A glutamate on a strand of the target, a putative pterin-4-alpha-carbinolamine dehydratase from Christiangramia forsetii, meets both aromatic rings and a positive charge from the starting binder, an antibody Fv. All structures and outcomes here come from computation, not from experiment.

The target sequence: MMNKLSEEEIQDKLKKFDGWTYAKKSIHTSFQFENFKEAFTVMTRIAFEAEAQQHHPNWGNVFNELEISLSTHDADGVTEKDFKLARAIEDIVESTN

The starting binder: VH: QVQLVQSGAEVKKPGASVKVSCKGSGYNLDFLDLHWVRQAPGQRLEWIGEILILADKKKYNQKFKGRVTLTVDISASTAYMELSSLRSEDTAVYYCARLYRRTGIMIWGQGTLVTVSS VL: DVVMTQSPLSLPVTPGEPASISCRSSQSLLKSKGNYRLNWYLQKPGQSPQLLIYGASKRYSGVPDRFSGSGSGTDFTLKISRVEAEDVGVYYCMQSVETPLTFGQGTKVEIK

Predicted starting complex, target first:
């Protein structure tokens, strides 16, 4: 749970996460939506889930693009918490389509 | 809309180098998966290489590996492709393009004509 | 490398008539969950390639609904239900399942 994953473990897990990249001690992705309204709707749903998990993204939004970076500060890297949130984010984006 | 704006046409002599720029507007350059492709007159499109900027990972078509260098200036929001030891057969339109890995959408710059002649 | 093969290479058309272009790949272009990495482009004379279809069947924003894509696995088709004069140019398929990215030979569509 608080255990920092090795790069090999991260890359193996990323095989199941299309569009995510490991770099700079974090996993990263971006989404492109039809417009700002859709991006904000998805961000709102993600925000509620992040709060429920008590694990929050580092993210940015410009118009229809949403950039997300996940890491675990206390581990100085990526942990299972980051992948748990990444899965929830993917499920939210998929269900909003 | 995302735009990629490339530098202007170049005329070079054999043996010289050319550096083509590709500027992204309005977005964080770090998240780009940026590709370079060329099209010689009457020829099919040919992939040159890729830079995944966030990870600083580069891949080159084996045909160009020794002659191509892909770089990025984050502060200027600009990527570069440098092709050295130019030959007449390098005459082509050179494109940068952004690949959206989630969808496979690929959006192209306007192209840069590089002419290599004596 | 994934080999992309288009047919026909030349397609003279009469305006108002349908047109169809085939693209075959040397391996599956499936990425995940029915998602294919097959794009169709139109390159008009003197212009860069313009995206028409992505994901084998999804129309890009602003593309007229007379353009449609279909197919799966290794066999894909672009259809134009009613060809217009502005549709002339060279059509390319492209795969992005792996690098190097590879393109079909092109299909030149012209008014006869």

Numbering runs sequentially along each chain. Binder residues are marked heavy or light, and all others are the target's. The glutamate is Glu65, contacted by heavy Tyr27, heavy Arg98 and heavy Tyr100. Each design is made from the running best, initially the starting binder, and its mutations carry forward only if it ranks higher.

The first design puts aspartate in place of heavy Leu52, arginine in place of heavy Leu54, leucine in place of heavy Tyr100 and threonine in place of heavy Arg101. The old leucines graze Thr21 and rest on His28, respectively; the tyrosine meets Gln32 and Glu65, and the arginine Gly19 and Thr21. Versus the running best, this design is predicted to bind worse. Heavy Arg54 hydrogen-bonds to His28 and Ser69, but the lost bonds to Glu65 and Thr21 may outweigh that.

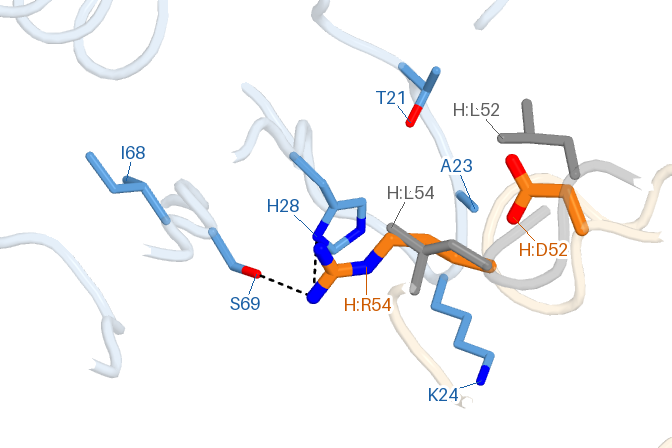
Heavy Arg54 and heavy Asp52 with Thr21, His28 and Ser69, showing old side chains gray, new ones orange and target residues blue. Here and below, any dashes link polar atoms that lie close in one sampled model; the text follows the consensus of the predictions, so the two can differ.

Next come isoleucines in place of heavy Leu34 and heavy Leu54, asparagine in place of heavy Leu52 and lysine in place of heavy Ile105. Only heavy Leu54 has a substantial contact, with His28. With these mutations, the binder likely ranks below the running best. No reliable pose emerges to explain why.

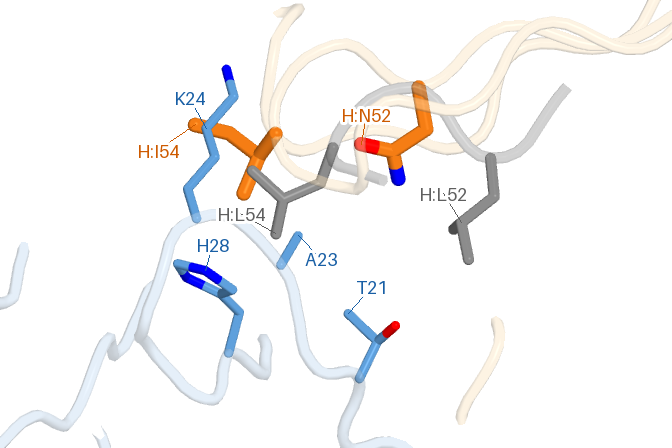
Heavy Ile54 and heavy Asn52 with Thr21 and His28.

Leucine goes in place of heavy Phe31, which lies against Glu67, and aspartate in place of heavy Leu52, beside Thr21. Of the two, running best and variant, the better predicted binder is the running best. Neither new residue keeps a contact and the pose shifts, suggesting that the ring may help seat the binder.

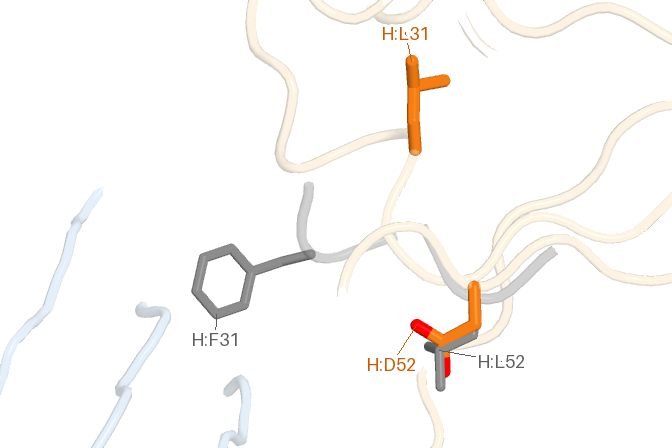
Heavy Leu31 and heavy Asp52, with the old binder laid onto the new pose.

Lysine in place of heavy Ile105, which only brushes Gln32, now appears alone. Versus the running best, it is expected to bind about equally well. The lysine hydrogen-bonds to Gln32, perhaps just repaying the cost of drawing a charged group partly out of water.

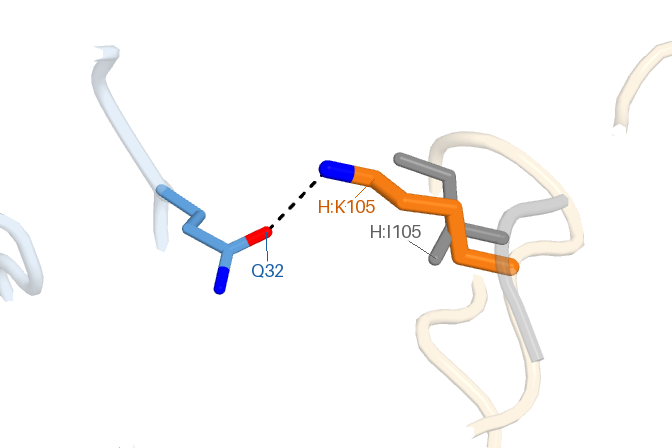
Heavy Lys105 with Gln32.

Another design has lysine in place of heavy Phe31 and serine in place of heavy Leu54, changing the residues that cover Glu67 and His28. With this pair, the binder likely ranks far below the running best. Its pose is uncertain, so lost hydrophobic packing is only a plausible cause.

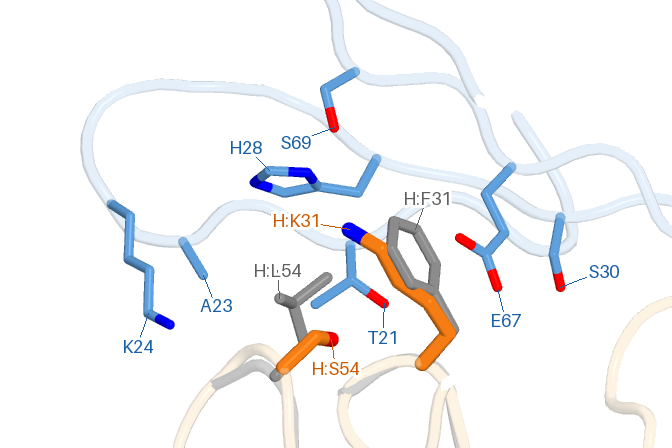
Heavy Lys31 and heavy Ser54, laid onto the earlier pose, with His28 and Glu67.

Asparagine in place of heavy Asp30 comes with methionine in place of heavy Leu52, leucine in place of heavy Arg102 and threonine in place of light Lys33. The arginine hydrogen-bonds to Thr29 and the Ser30 backbone, lies on Phe31 and pairs with Glu90; the others touch little or nothing. Of the two, the running best is predicted to bind far better. The variant cannot be placed reliably, but leucine could make none of the arginine's polar contacts.

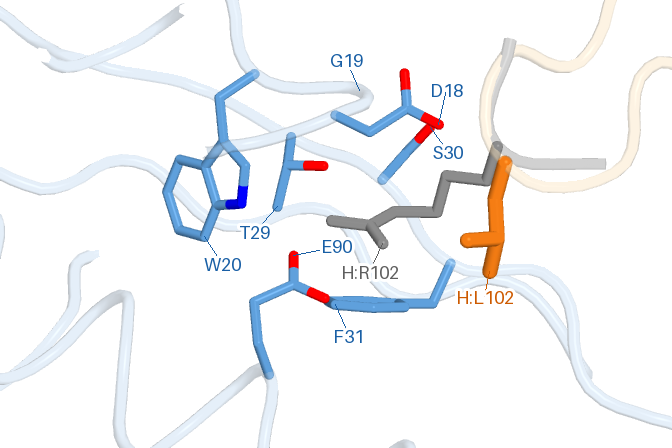
Heavy Leu102, laid onto the earlier pose, with Thr29, Phe31 and Glu90.

Histidine goes in place of heavy Leu54, the partner of His28. Versus the running best, this mutation is computed to weaken binding. The histidine still rests on His28, so contacts alone do not explain it, though the patch may prefer an aliphatic side chain.

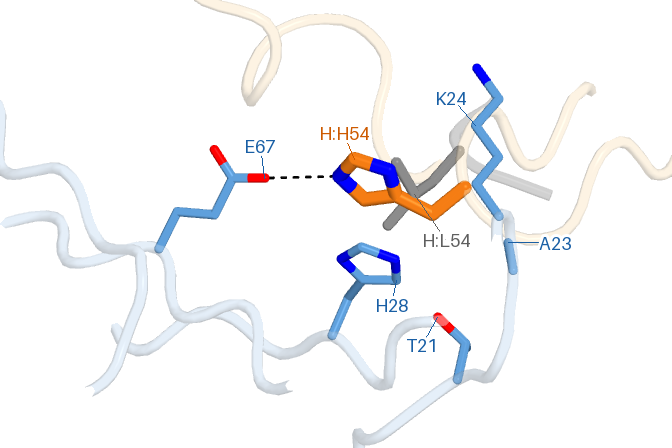
Heavy His54 with Thr21, Ala23 and His28.

The next design places tyrosine in place of heavy Phe31, methionine in place of heavy Leu54, phenylalanine in place of heavy Arg102 and leucine in place of heavy Ile105. The old residues meet, in order, Glu67, His28, the patch around Thr29 and Glu90, and faintly Gln32. With these mutations, the binder likely ranks far below the running best. There is no trustworthy pose. Heavy position 102 again loses its polar tip, though the blame cannot be assigned to it alone.

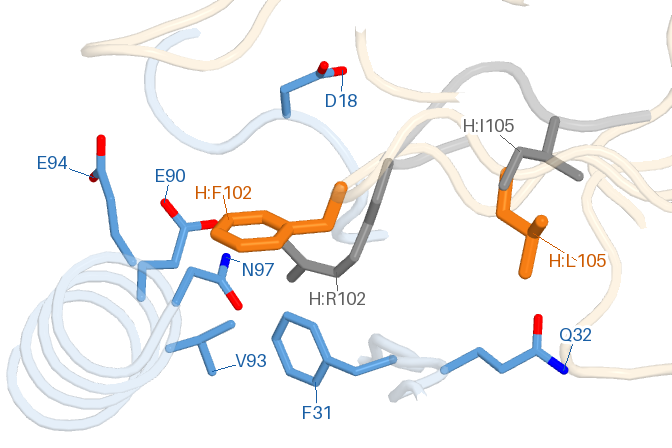
Heavy Phe102 and heavy Leu105 with Phe31, Gln32 and Glu90.

Tryptophan goes in place of light Lys31, which skims Asp18. Of the two, running best and variant, neither is the clearly better predicted binder. A hydrogen bond to Asp18 appears while heavy Arg101 loses its bond to Thr21, possibly an even trade.

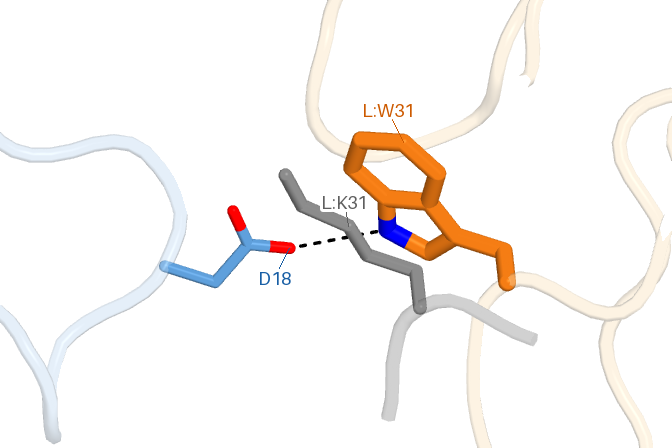
Light Trp31 with Asp18.

Phenylalanine in place of heavy Tyr100 and asparagine in place of heavy Arg101 accompany arginine in place of light Lys31 and threonine in place of light Arg37. The old heavy residues hydrogen-bond to Glu65 and Thr21, while the light ones hardly engage. Versus the running best, predicted binding is about the same. Both bonds vanish, but the ring still covers Gln32 and Glu65, suggesting that its packing matters more than the hydroxyl.

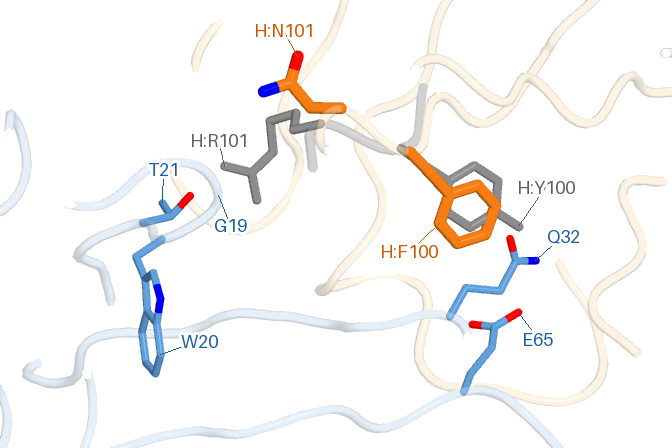
Heavy Phe100 and heavy Asn101 with Thr21, Gln32 and Glu65.

Leucine goes in place of heavy Gly26, which just reaches Val62. With it, the binder likely ranks alongside the running best. The leucine merely grazes Glu65, and the bond from heavy Arg101 to Thr21 again disappears at little apparent cost.

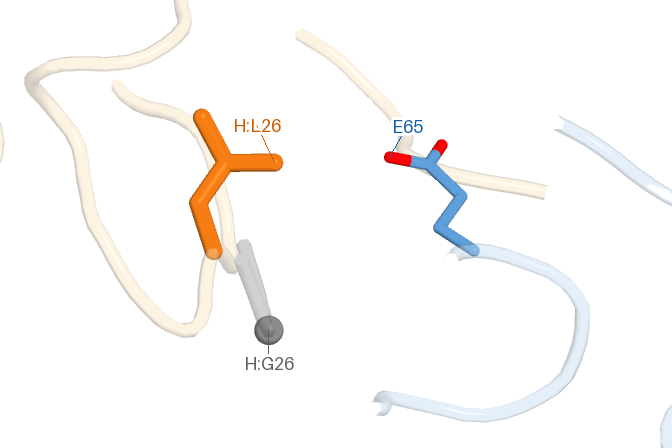
Heavy Leu26 with Glu65, the old binder laid onto the new pose.

Isoleucine in place of heavy Leu54, against His28, now comes on its own. Of the two, the better predicted binder is the variant, which becomes the running best. Isoleucine presses on Thr21 as well as His28, probably because branching nearer the backbone fits this surface. The same mutation was in the second design, where its companions evidently hid the benefit.

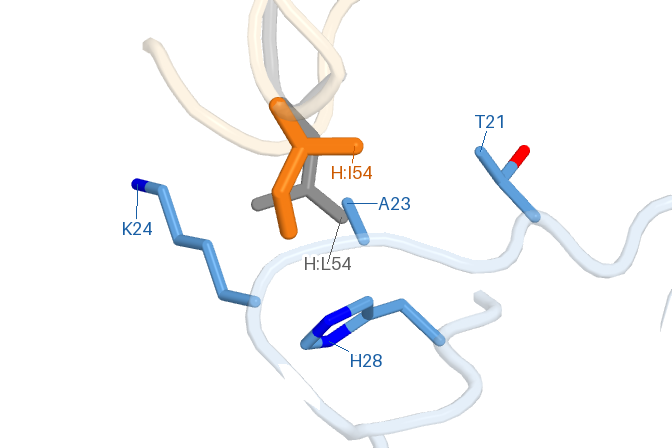
Heavy Ile54 with Thr21, Ala23 and His28.

Alanine goes in place of heavy Gly26, near Val62, and arginine in place of heavy Tyr100, now hydrogen-bonded to Gln32 and Glu65. Versus the running best, this design is expected to bind about equally well. The new arginine forms a salt bridge with Glu65 as heavy Arg98 loses its own, so one seems simply to displace the other.

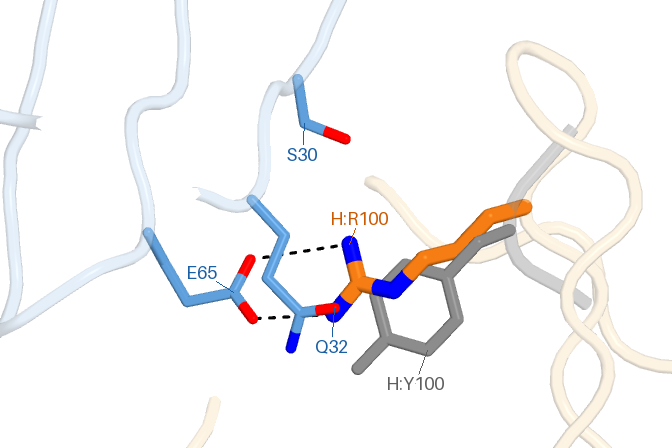
Heavy Arg100 with Ser30, Gln32 and Glu65.

Glutamine in place of heavy Arg102, the salt-bridge partner of Glu90, is paired with lysine in place of light Asn35, which has no stable contact. With both, the binder likely ranks above the running best, and they carry forward. Glutamine hydrogen-bonds to Thr29 and Glu90 and lies against Gly19 and Phe31, while the lysine just reaches Glu94. Heavy position 102 apparently can do without a charge if hydrogen bonding remains, though either mutation could supply the gain.

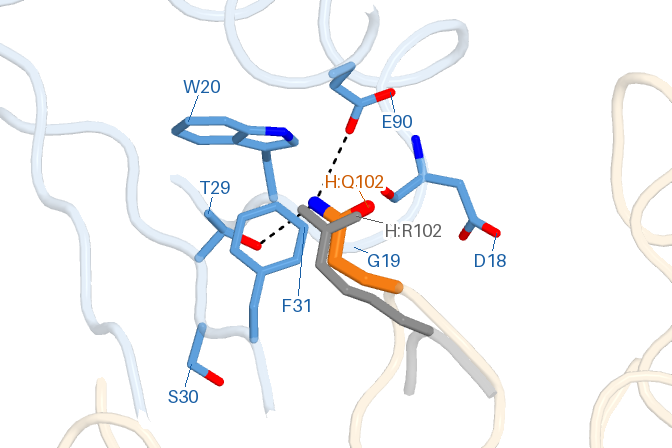
Heavy Gln102 with Gly19, Thr29, Phe31 and Glu90.

Then come glutamate in place of heavy Asp30, glycine in place of heavy Leu32, glutamine in place of heavy Arg101 and lysine in place of heavy Ile105. The aspartate pairs with Lys24, the leucine has no steady partner, the arginine meets Gly19 and Thr21, and the isoleucine brushes Gln32. Of the two, the variant is the better predicted binder and becomes the running best. The Lys24 bridge and Gly19 packing persist, and heavy Lys105 bonds to the backbone and side chain of Gln32. Elsewhere, light Ser32 bonds to Asp18 and light Lys35 bridges to Glu94. These polar gains may explain the result, but no single mutation earns the credit.

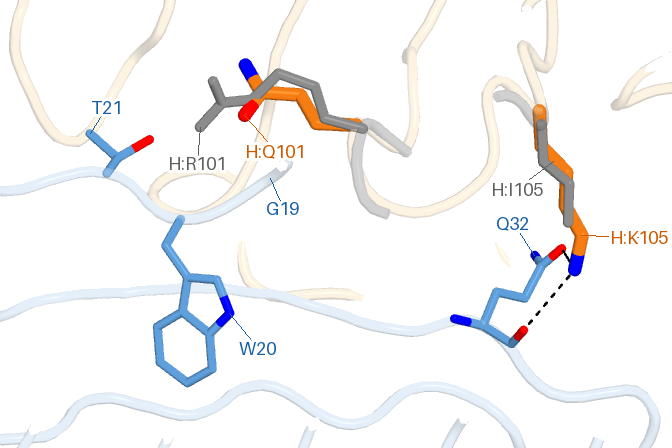
Heavy Gln101 and heavy Lys105 with Gly19, Thr21 and Gln32.

Histidine in place of heavy Tyr27 joins tyrosine in place of heavy Glu30, glutamine in place of heavy Ile54 and histidine in place of light Tyr60. The old residues contact, in order, Glu65, Lys24, the patch of Thr21, Ala23 and His28, and marginally Gln32. Versus the running best, this design is predicted to bind far worse. Glutamine hydrogen-bonds to His28, Glu67 and Ser69, which apparently cannot make up for the lost Lys24 bridge and reduced packing on Glu65, Thr21 and Ala23.

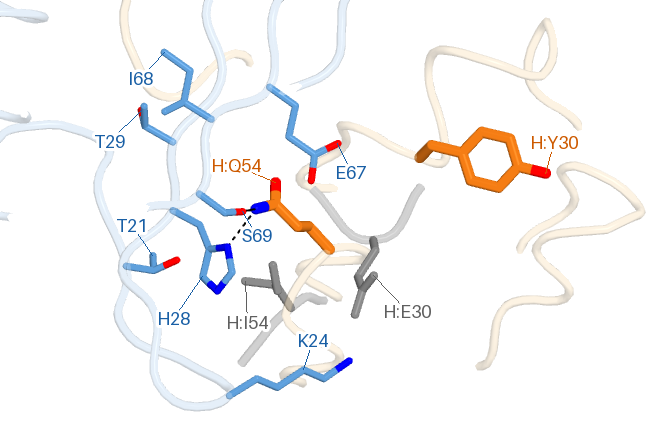
Heavy Gln54 and heavy Tyr30 with Lys24, His28, Glu67 and Ser69.

Lysine goes in place of heavy Tyr100, which holds Gln32 and Glu65, and tryptophan in place of heavy Lys105, bonded to Gln32. With this pair, the binder likely ranks below the running best. The new lysine bonds to Ser30 and bridges to Glu65, and tryptophan leans on Gln32. Losing the tyrosine ring and the hydrogen bonds to Gln32 probably costs more.

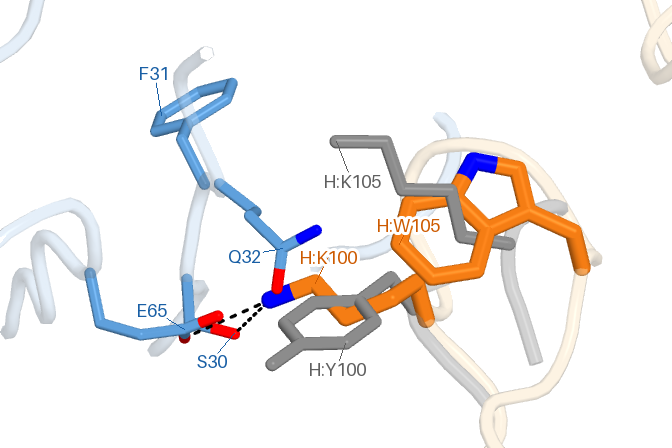
Heavy Lys100 and heavy Trp105 with Ser30, Gln32 and Glu65.

Threonine goes in place of heavy Lys58, which makes no lasting contact. Of the two, neither is predicted to bind clearly better. Threonine also stays off the target, which likely explains the tie.

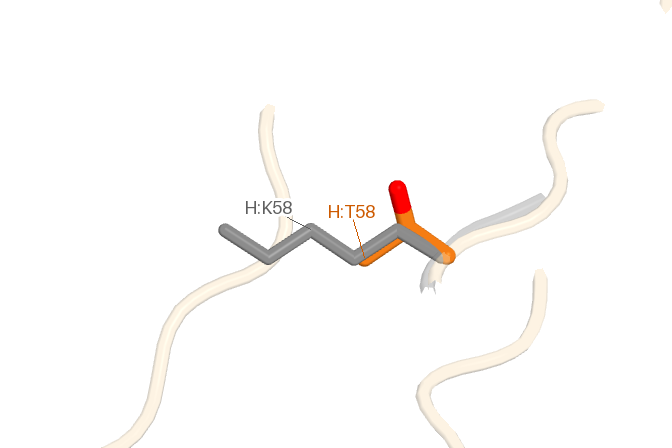
Threonine in place of heavy Lys58.

The best design overall carries heavy Glu30, Gly32, Ile54, Gln101, Gln102 and Lys105, together with light Lys35. It is predicted to bind far better than the start, through a confidently modelled interface.

Its sequence: VH: QVQLVQSGAEVKKPGASVKVSCKGSGYNLEFGDLHWVRQAPGQRLEWIGEILIIADKKKYNQKFKGRVTLTVDISASTAYMELSSLRSEDTAVYYCARLYQQTGKMIWGQGTLVTVSS VL: DVVMTQSPLSLPVTPGEPASISCRSSQSLLKSKGKYRLNWYLQKPGQSPQLLIYGASKRYSGVPDRFSGSGSGTDFTLKISRVEAEDVGVYYCMQSVETPLTFGQGTKVEIK

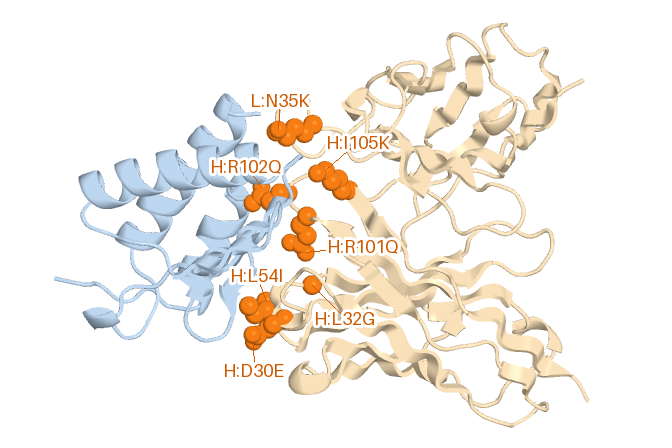
The final complex, target pale blue and binder pale orange, with side chains that differ from the start as orange spheres.

The predictions favor a binder that packs across the target's strands and adds polar contacts around them. For packing, they favor isoleucine at heavy position 54 over Thr21, Ala23 and His28. Combined mutations also point to aromatic rings at heavy position 31, against His28 and Glu67, and at heavy positions 27 and 100, against Glu65, where heavy Arg98 already supplies a countercharge.

The favored polar set is glutamine at heavy position 102 for Thr29 and Glu90, lysine at heavy position 105 for Gln32, an acid at heavy position 30 for Lys24, and lysine at light position 35 for Glu94. The predictions disfavor designs that make heavy position 102 hydrophobic, strip the ring from heavy position 31, or put a polar residue at heavy position 54, even one that makes new hydrogen bonds.